The target was holo-[acyl-carrier-protein] synthase from Bacillales.

Target sequence: MIKGIGLDMIDLERVKQVVEKNPRFIERVLTEKEIKQFEKYEGNRKIEFLAGRFAAKEAYAKANGTGFGKHLSFTDVEILQVEDGRPHVTLPVKSGENVFVSITHTARSAAAQVIIEI

Starting nanobody sequence, numbered sequentially: EVQLVESGGGLVQPGGSLRLSCAASGFNFKLSWMSWVRQAPGKGLEWVAYIYNPRNFKYYVDSVKGRFTISRDNAKKSLYLQMNSLRAEDTAVYYCARLAPVSLDGDYIDHRGQGTLVTVSS

All structures and binding outcomes were computational predictions, and none was measured.

## Variant 1

Within the binder, changing arginine 55 to tyrosine decreased predicted affinity. In CDR2, Arg55 had hydrogen-bonded to the backbone of target Glu27 and Leu30 and rested against Glu27 and Glu32. The variant could not be placed reliably, but this acidic patch probably suited a positive side chain better.

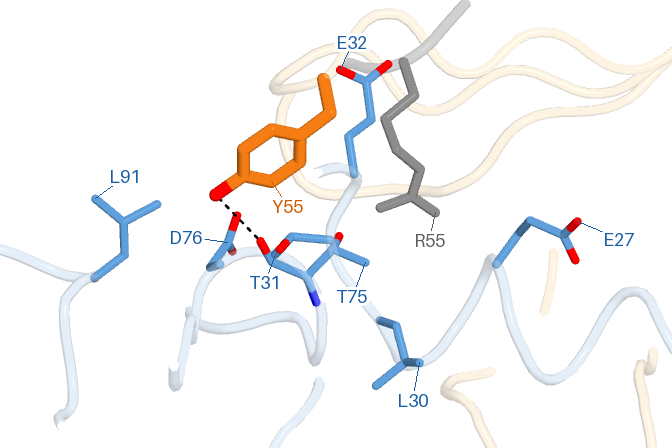
Arginine 55 to tyrosine, with the old side chain gray, the new one orange, and target residues including Glu27, Leu30 and Glu32 blue. Each close-up shows one of several predicted models, with close polar atoms joined by dashes; some don't hold up in repeat predictions, and the text doesn't count them.

## Variant 2

Following substitution of tyrosine 52 to serine and tyrosine 59 to lysine, the target was predicted to be bound about as well as by the working design, which was retained. Position 52 lost its hydrogen bonds to target Ser73 and Thr75, while position 59 exchanged packing on target Arg24 for a salt bridge with Glu27. These and other shifts may have offset one another.

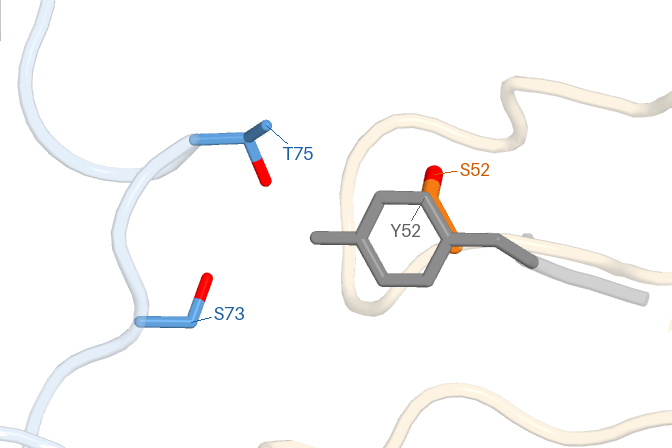
Tyrosine 52 to serine, beside target Ser73 and Thr75.

## Variant 3

Tyrosine 52 to tryptophan with aspartate 107 to leucine gave weaker predicted binding than the working design. Asp107 in CDR3 had formed salt bridges with target Arg24 and Arg28 and a hydrogen bond to Asn22. A leucine side chain can do neither, although the uncertain model and paired substitutions left the cause open.

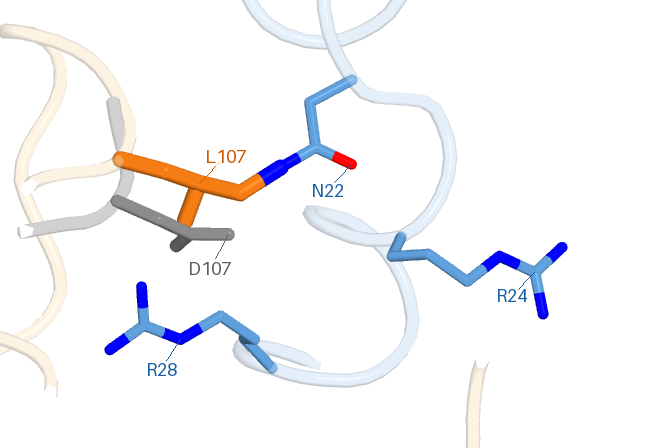
Aspartate 107 to leucine, near target Asn22, Arg24 and Arg28.

## Variant 4

Changing binder tyrosine 59 to glutamate left predicted affinity about the same. Glu59 still lay against target Arg24 and added a salt bridge to it. The cost of stripping water from the charges may have cancelled their attraction, and the substitution was not kept.

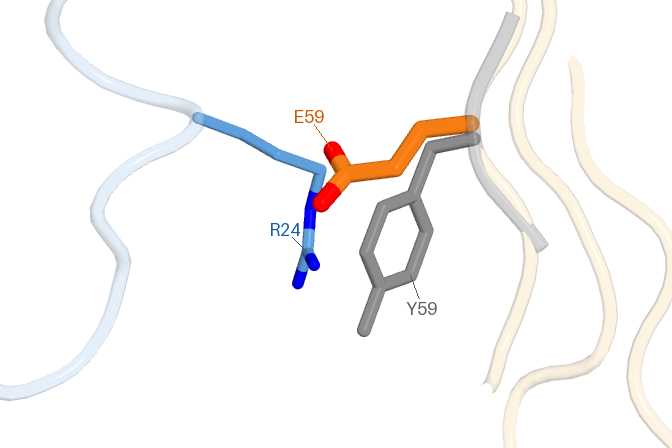
Tyrosine 59 to glutamate, beside target Arg24.

## Variant 5

After serine 103 to tryptophan, leucine 104 to glycine and aspartate 107 to leucine, the target was predicted to be bound far worse than by the working design. Leu104 in CDR3 had nestled among target Ile10, Arg14, Val18, Phe25 and Phe54. No dependable complex emerged, plausibly because both this hydrophobic anchor and the charge of Asp107 were gone.

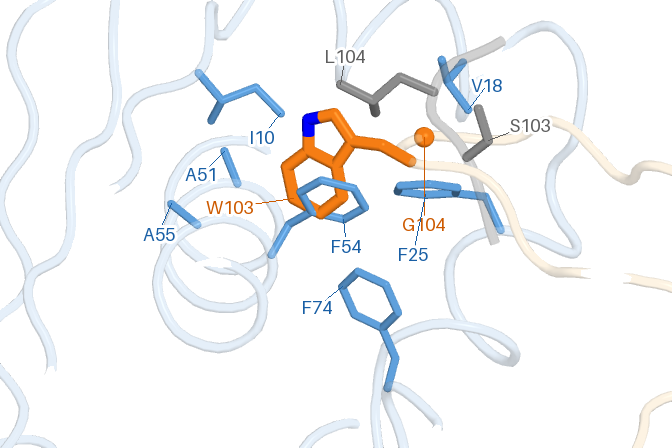
Leucine 104 to glycine and serine 103 to tryptophan, overlaid on the earlier pose near target Ile10, Phe25 and Phe54.

## Variant 6

Valine 102 to proline with tyrosine 108 to histidine gave stronger predicted binding, and this became the working design. Pro102 kept valine's contacts with target Phe25, Arg28, Val29 and Phe74, while binder Leu104 traded target Val18 for Val15. Position 108 had no consistent contact before or after. Proline may have stiffened CDR3 in a suitable shape, but neither substitution was tested alone.

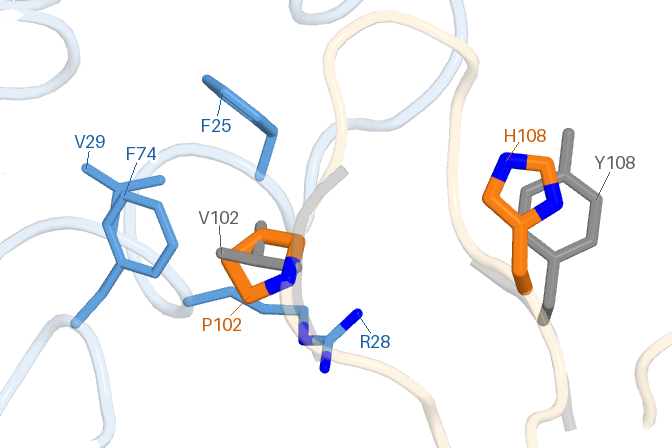
Valine 102 to proline and tyrosine 108 to histidine, with target Phe25, Arg28, Val29 and Phe74.

## Variant 7

Within the binder, changing phenylalanine 57 to tryptophan, proline 101 to asparagine and aspartate 105 to asparagine greatly decreased predicted affinity. Phe57 had lain against target Arg24 and Glu27, Pro101 against target Phe68, and Asp105 had paired with target Arg14. Lost packing or charge could have contributed, but the new contacts were unresolved.

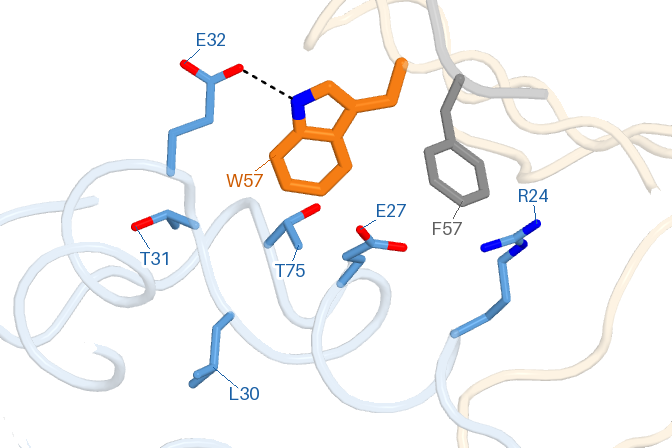
Phenylalanine 57 to tryptophan, near target Arg24, Glu27 and Glu32.

## Variant 8

Following phenylalanine 57 to valine, glycine 106 to lysine and aspartate 107 to glutamate, the target was expected to be bound far less well. Gly106 had only grazed target Val18, and Asp107 had engaged target Asn22 and Arg28. The variant's placement was uncertain. Longer side chains may have crowded this turn, with lysine also bringing positive charge toward the target's arginines.

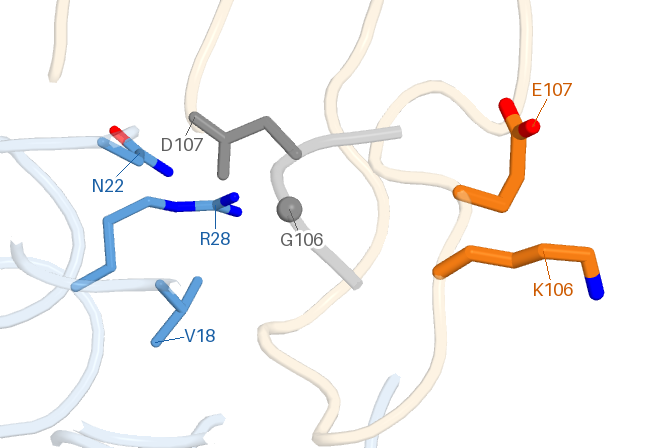
Aspartate 107 to glutamate and glycine 106 to lysine, overlaid on the earlier pose with target Val18, Asn22 and Arg28.

## Variant 9

Against the working design, tryptophan 33 to leucine with serine 103 to aspartate was predicted to bind far more weakly. Trp33 in CDR1 had covered target Glu27 and Arg28, while Ser103 had brushed target Val18 and Phe25. No reliable arrangement was found. Losing the broad ring and placing charge beside nonpolar residues were both plausible penalties.

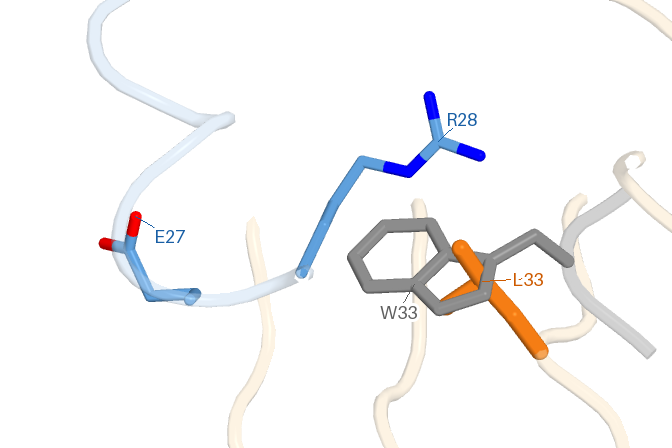
Tryptophan 33 to leucine, beside target Glu27 and Arg28.

## Variant 10

Changing binder serine 103 to leucine and aspartate 105 to asparagine sharply lowered predicted affinity. Neutral asparagine could not preserve the salt bridge to target Arg14, and leucine may have been too bulky in place of serine. The modelled complex was too uncertain to distinguish these explanations.

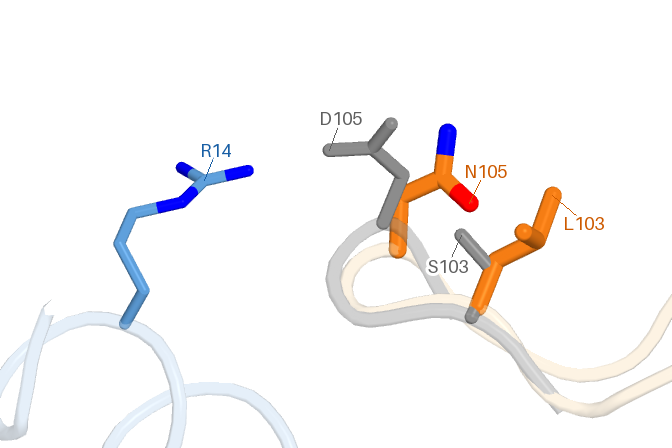
Serine 103 to leucine and aspartate 105 to asparagine, with target Arg14.

## Variant 11

After tyrosine 52 to tryptophan and leucine 99 to isoleucine, the target was predicted to be bound far worse. Trp52 lost tyrosine's hydrogen bond to target Thr75 and only skimmed Glu27 and Arg28. Ile99 scarcely reached target Arg28, against which leucine had packed. Both replacements apparently fitted poorly despite their similar chemistry to the originals.

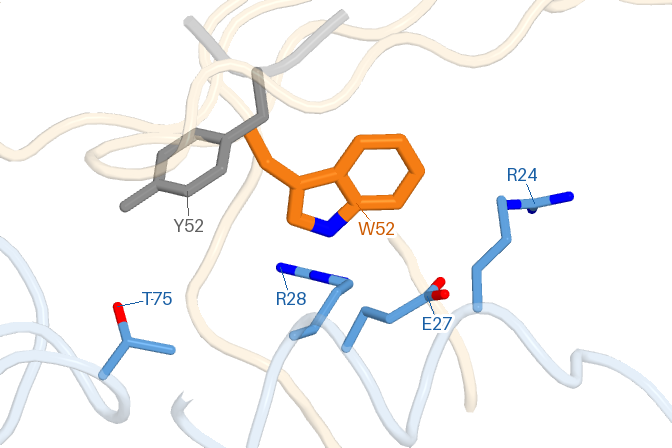
Tyrosine 52 to tryptophan, near target Arg24, Glu27, Arg28 and Thr75.

## Variant 12

Leucine 99 to glutamine with leucine 104 to asparagine gave much weaker computed binding than the working design. Leu99 had rested on target Arg28, and Leu104 in the target pocket around Ile10, Val15, Phe25 and Phe54. Polar amides probably replaced this packing poorly, though no trustworthy pose was available to show it.

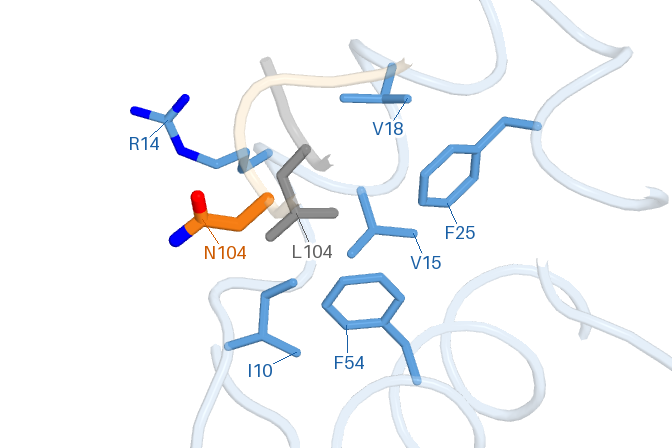
Leucine 104 to asparagine, among target Ile10, Val15, Phe25 and Phe54.

## Variant 13

Within the binder, changing lysine 30 to arginine, serine 32 to tyrosine and phenylalanine 57 to proline increased predicted affinity, and all three were carried forward. Unlike serine, Tyr32 reached target Gly69 and hydrogen-bonded to the Lys70 backbone, while binder Leu31 gained contact with target His71. Arg30 and Pro57 made no steady contact in this model. The added CDR1 contacts may have outweighed the lost Phe57 packing, but individual effects were not isolated.

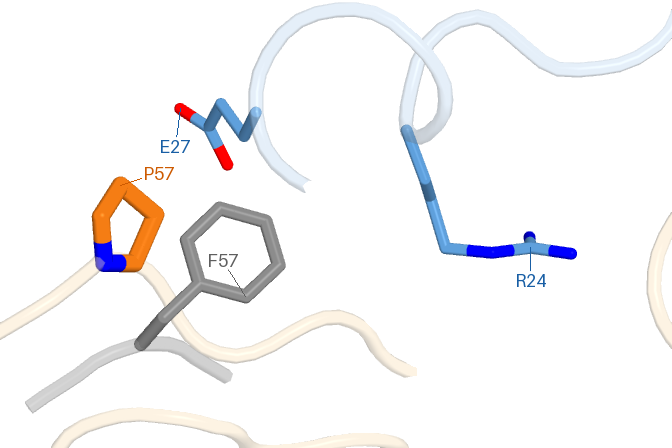
Phenylalanine 57 to proline, beside target Arg24 and Glu27.

## Variant 14

Following leucine 31 to isoleucine, tyrosine 50 to histidine and leucine 104 to aspartate, the target was expected to be bound far worse than by the working design. Leu31 had touched target His71, and Tyr50 had hydrogen-bonded to target Arg24. The new geometry was unclear, but putting charge into Leu104's largely hydrophobic pocket was a likely penalty.

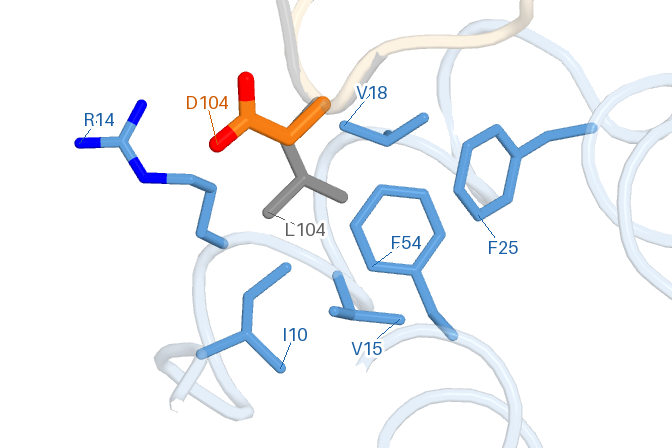
Leucine 104 to aspartate, among target Ile10, Arg14, Phe25 and Phe54.

## Variant 15

Proline 102 to leucine gave far weaker predicted binding than the working design. Leucine still met target Phe25, Arg28, Val29 and Phe74. However, binder Tyr32 lost target Gly69 and Lys70, and binder Tyr50 lost its hydrogen bond to target Arg24. Despite some new contacts elsewhere, the larger, more flexible residue may have shifted the binder unfavorably.

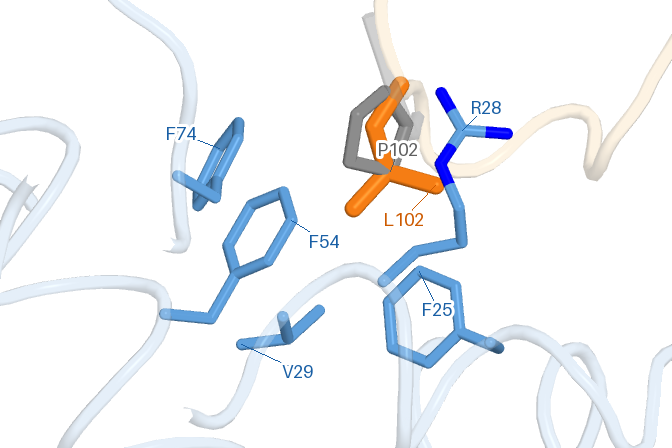
Proline 102 to leucine, among target Phe25, Arg28, Val29 and Phe74.

## Variant 16

Changing binder proline 101 to glutamate greatly reduced predicted affinity. Glu101 kept contact with target Phe68 and gained a hydrogen bond to Ser73, but binder Tyr32 and Tyr52 lost theirs to target Lys70 and Ser73, respectively. Proline's constraint on the loop was probably worth more than the new bond.

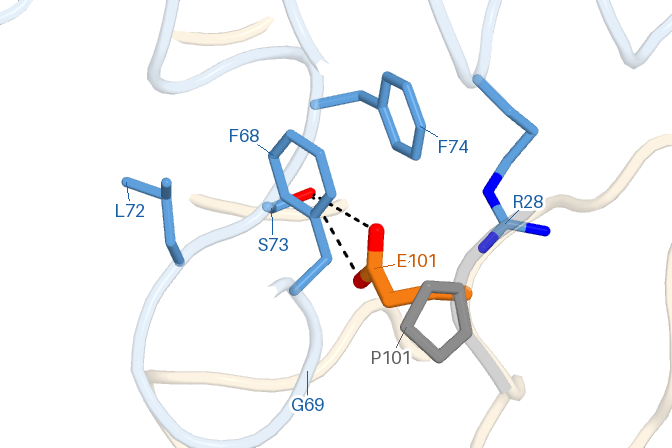
Proline 101 to glutamate, near target Phe68, Ser73 and Phe74.

## Variant 17

After tyrosine 52 to glycine, the target was predicted to be bound far better, and this became the working design. The hydrogen bonds to target Ser73 and Thr75 disappeared, yet binder Trp33 gained packing on target Arg24, and binder Arg55 on target Glu32. Removing the ring may have let its neighbors settle closer. Serine had brought no gain in variant 2, so glycine's backbone freedom, or that variant's second substitution, may also have mattered.

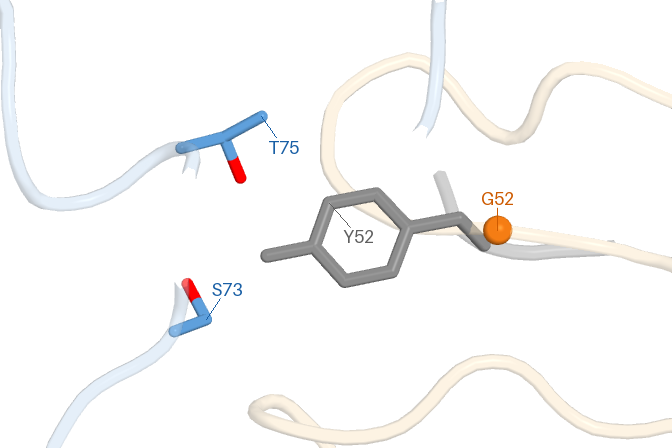
Tyrosine 52 to glycine, beside target Ser73 and Thr75.

## Variant 18

Compared with the working design, tryptophan 33 to glutamate, serine 103 to isoleucine and aspartate 105 to glutamate together gave far weaker modelled binding. Glu33 formed a salt bridge with target Arg28 but gave up the ring's packing on Arg24 and Glu27. Ile103 remained peripheral, and Glu105 lost the salt bridge to target Arg14. Complementary charge apparently could not make up for poorer fit.

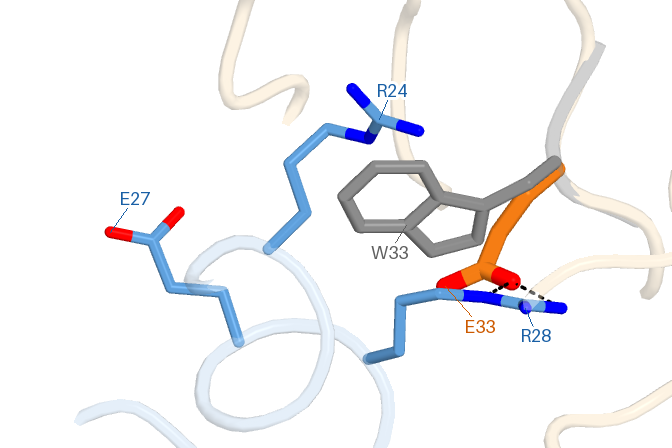
Tryptophan 33 to glutamate, near target Arg24, Glu27 and Arg28.

## Variant 19

Within the binder, changing leucine 31 to arginine and aspartate 107 to tryptophan greatly decreased predicted affinity. Arg31 added a salt bridge to target Asp76 and a hydrogen bond to the His71 backbone. Trp107 still hydrogen-bonded to target Asn22 but lost the salt bridges to Arg24 and Arg28, which probably outweighed those gains.

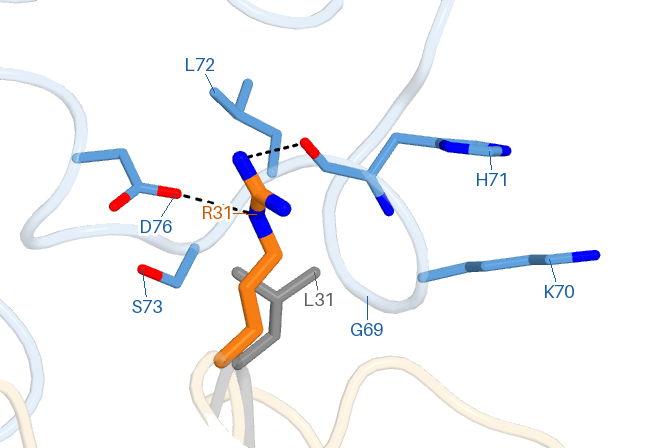
Leucine 31 to arginine, near target His71, Leu72 and Asp76.

## The resulting design

The best design was predicted to bind far better than the start. It combined the substitutions of variants 6, 13 and 17, giving Arg30, Tyr32, Gly52, Pro57, Pro102 and His108.

Final sequence: EVQLVESGGGLVQPGGSLRLSCAASGFNFRLYWMSWVRQAPGKGLEWVAYIGNPRNPKYYVDSVKGRFTISRDNAKKSLYLQMNSLRAEDTAVYYCARLAPPSLDGDHIDHRGQGTLVTVSS

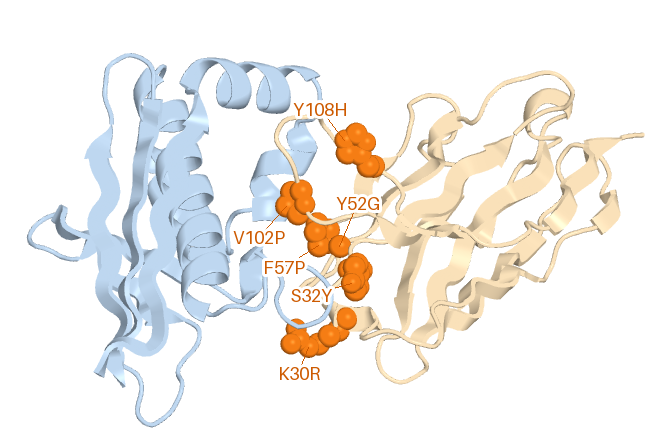
The final complex, with the target pale blue, the binder pale orange and side chains that differ from the start as orange spheres.

The predictions favored a CDR3 with nonpolar anchors next to acidic residues. Leu104 occupied the target pocket formed by Ile10, Arg14, Val15, Phe25 and Phe54. Pro101 met target Phe68, Pro102 fitted against target Phe25, Arg28, Val29 and Phe74, and Leu99 and the Ala100 backbone held target Arg28. Short acidic side chains suited the surrounding arginines, with Asp105 pairing with target Arg14, and Asp107 with target Arg24 and Arg28.

Outside CDR3, the favored binder laid aromatic Trp33, Tyr50 and Tyr59 along the target helix bearing Arg24, Glu27 and Arg28, and set Leu31 and Tyr32 against the target loop from Gly69 to His71. It had glycine at position 52 and a positive Arg55 facing target Glu32. In the final model, Arg30 also paired with target Asp76.

The predictions argued most directly against tyrosine at binder positions 52 and 55, glutamate at 101 and leucine at 102. Combined substitutions also suggested avoiding polar residues or glycine at 104, larger residues at 103, and replacement of Trp33, Asp105 or Asp107. Overall, they favored preserving the fit of the loops over adding an individual hydrogen bond or salt bridge.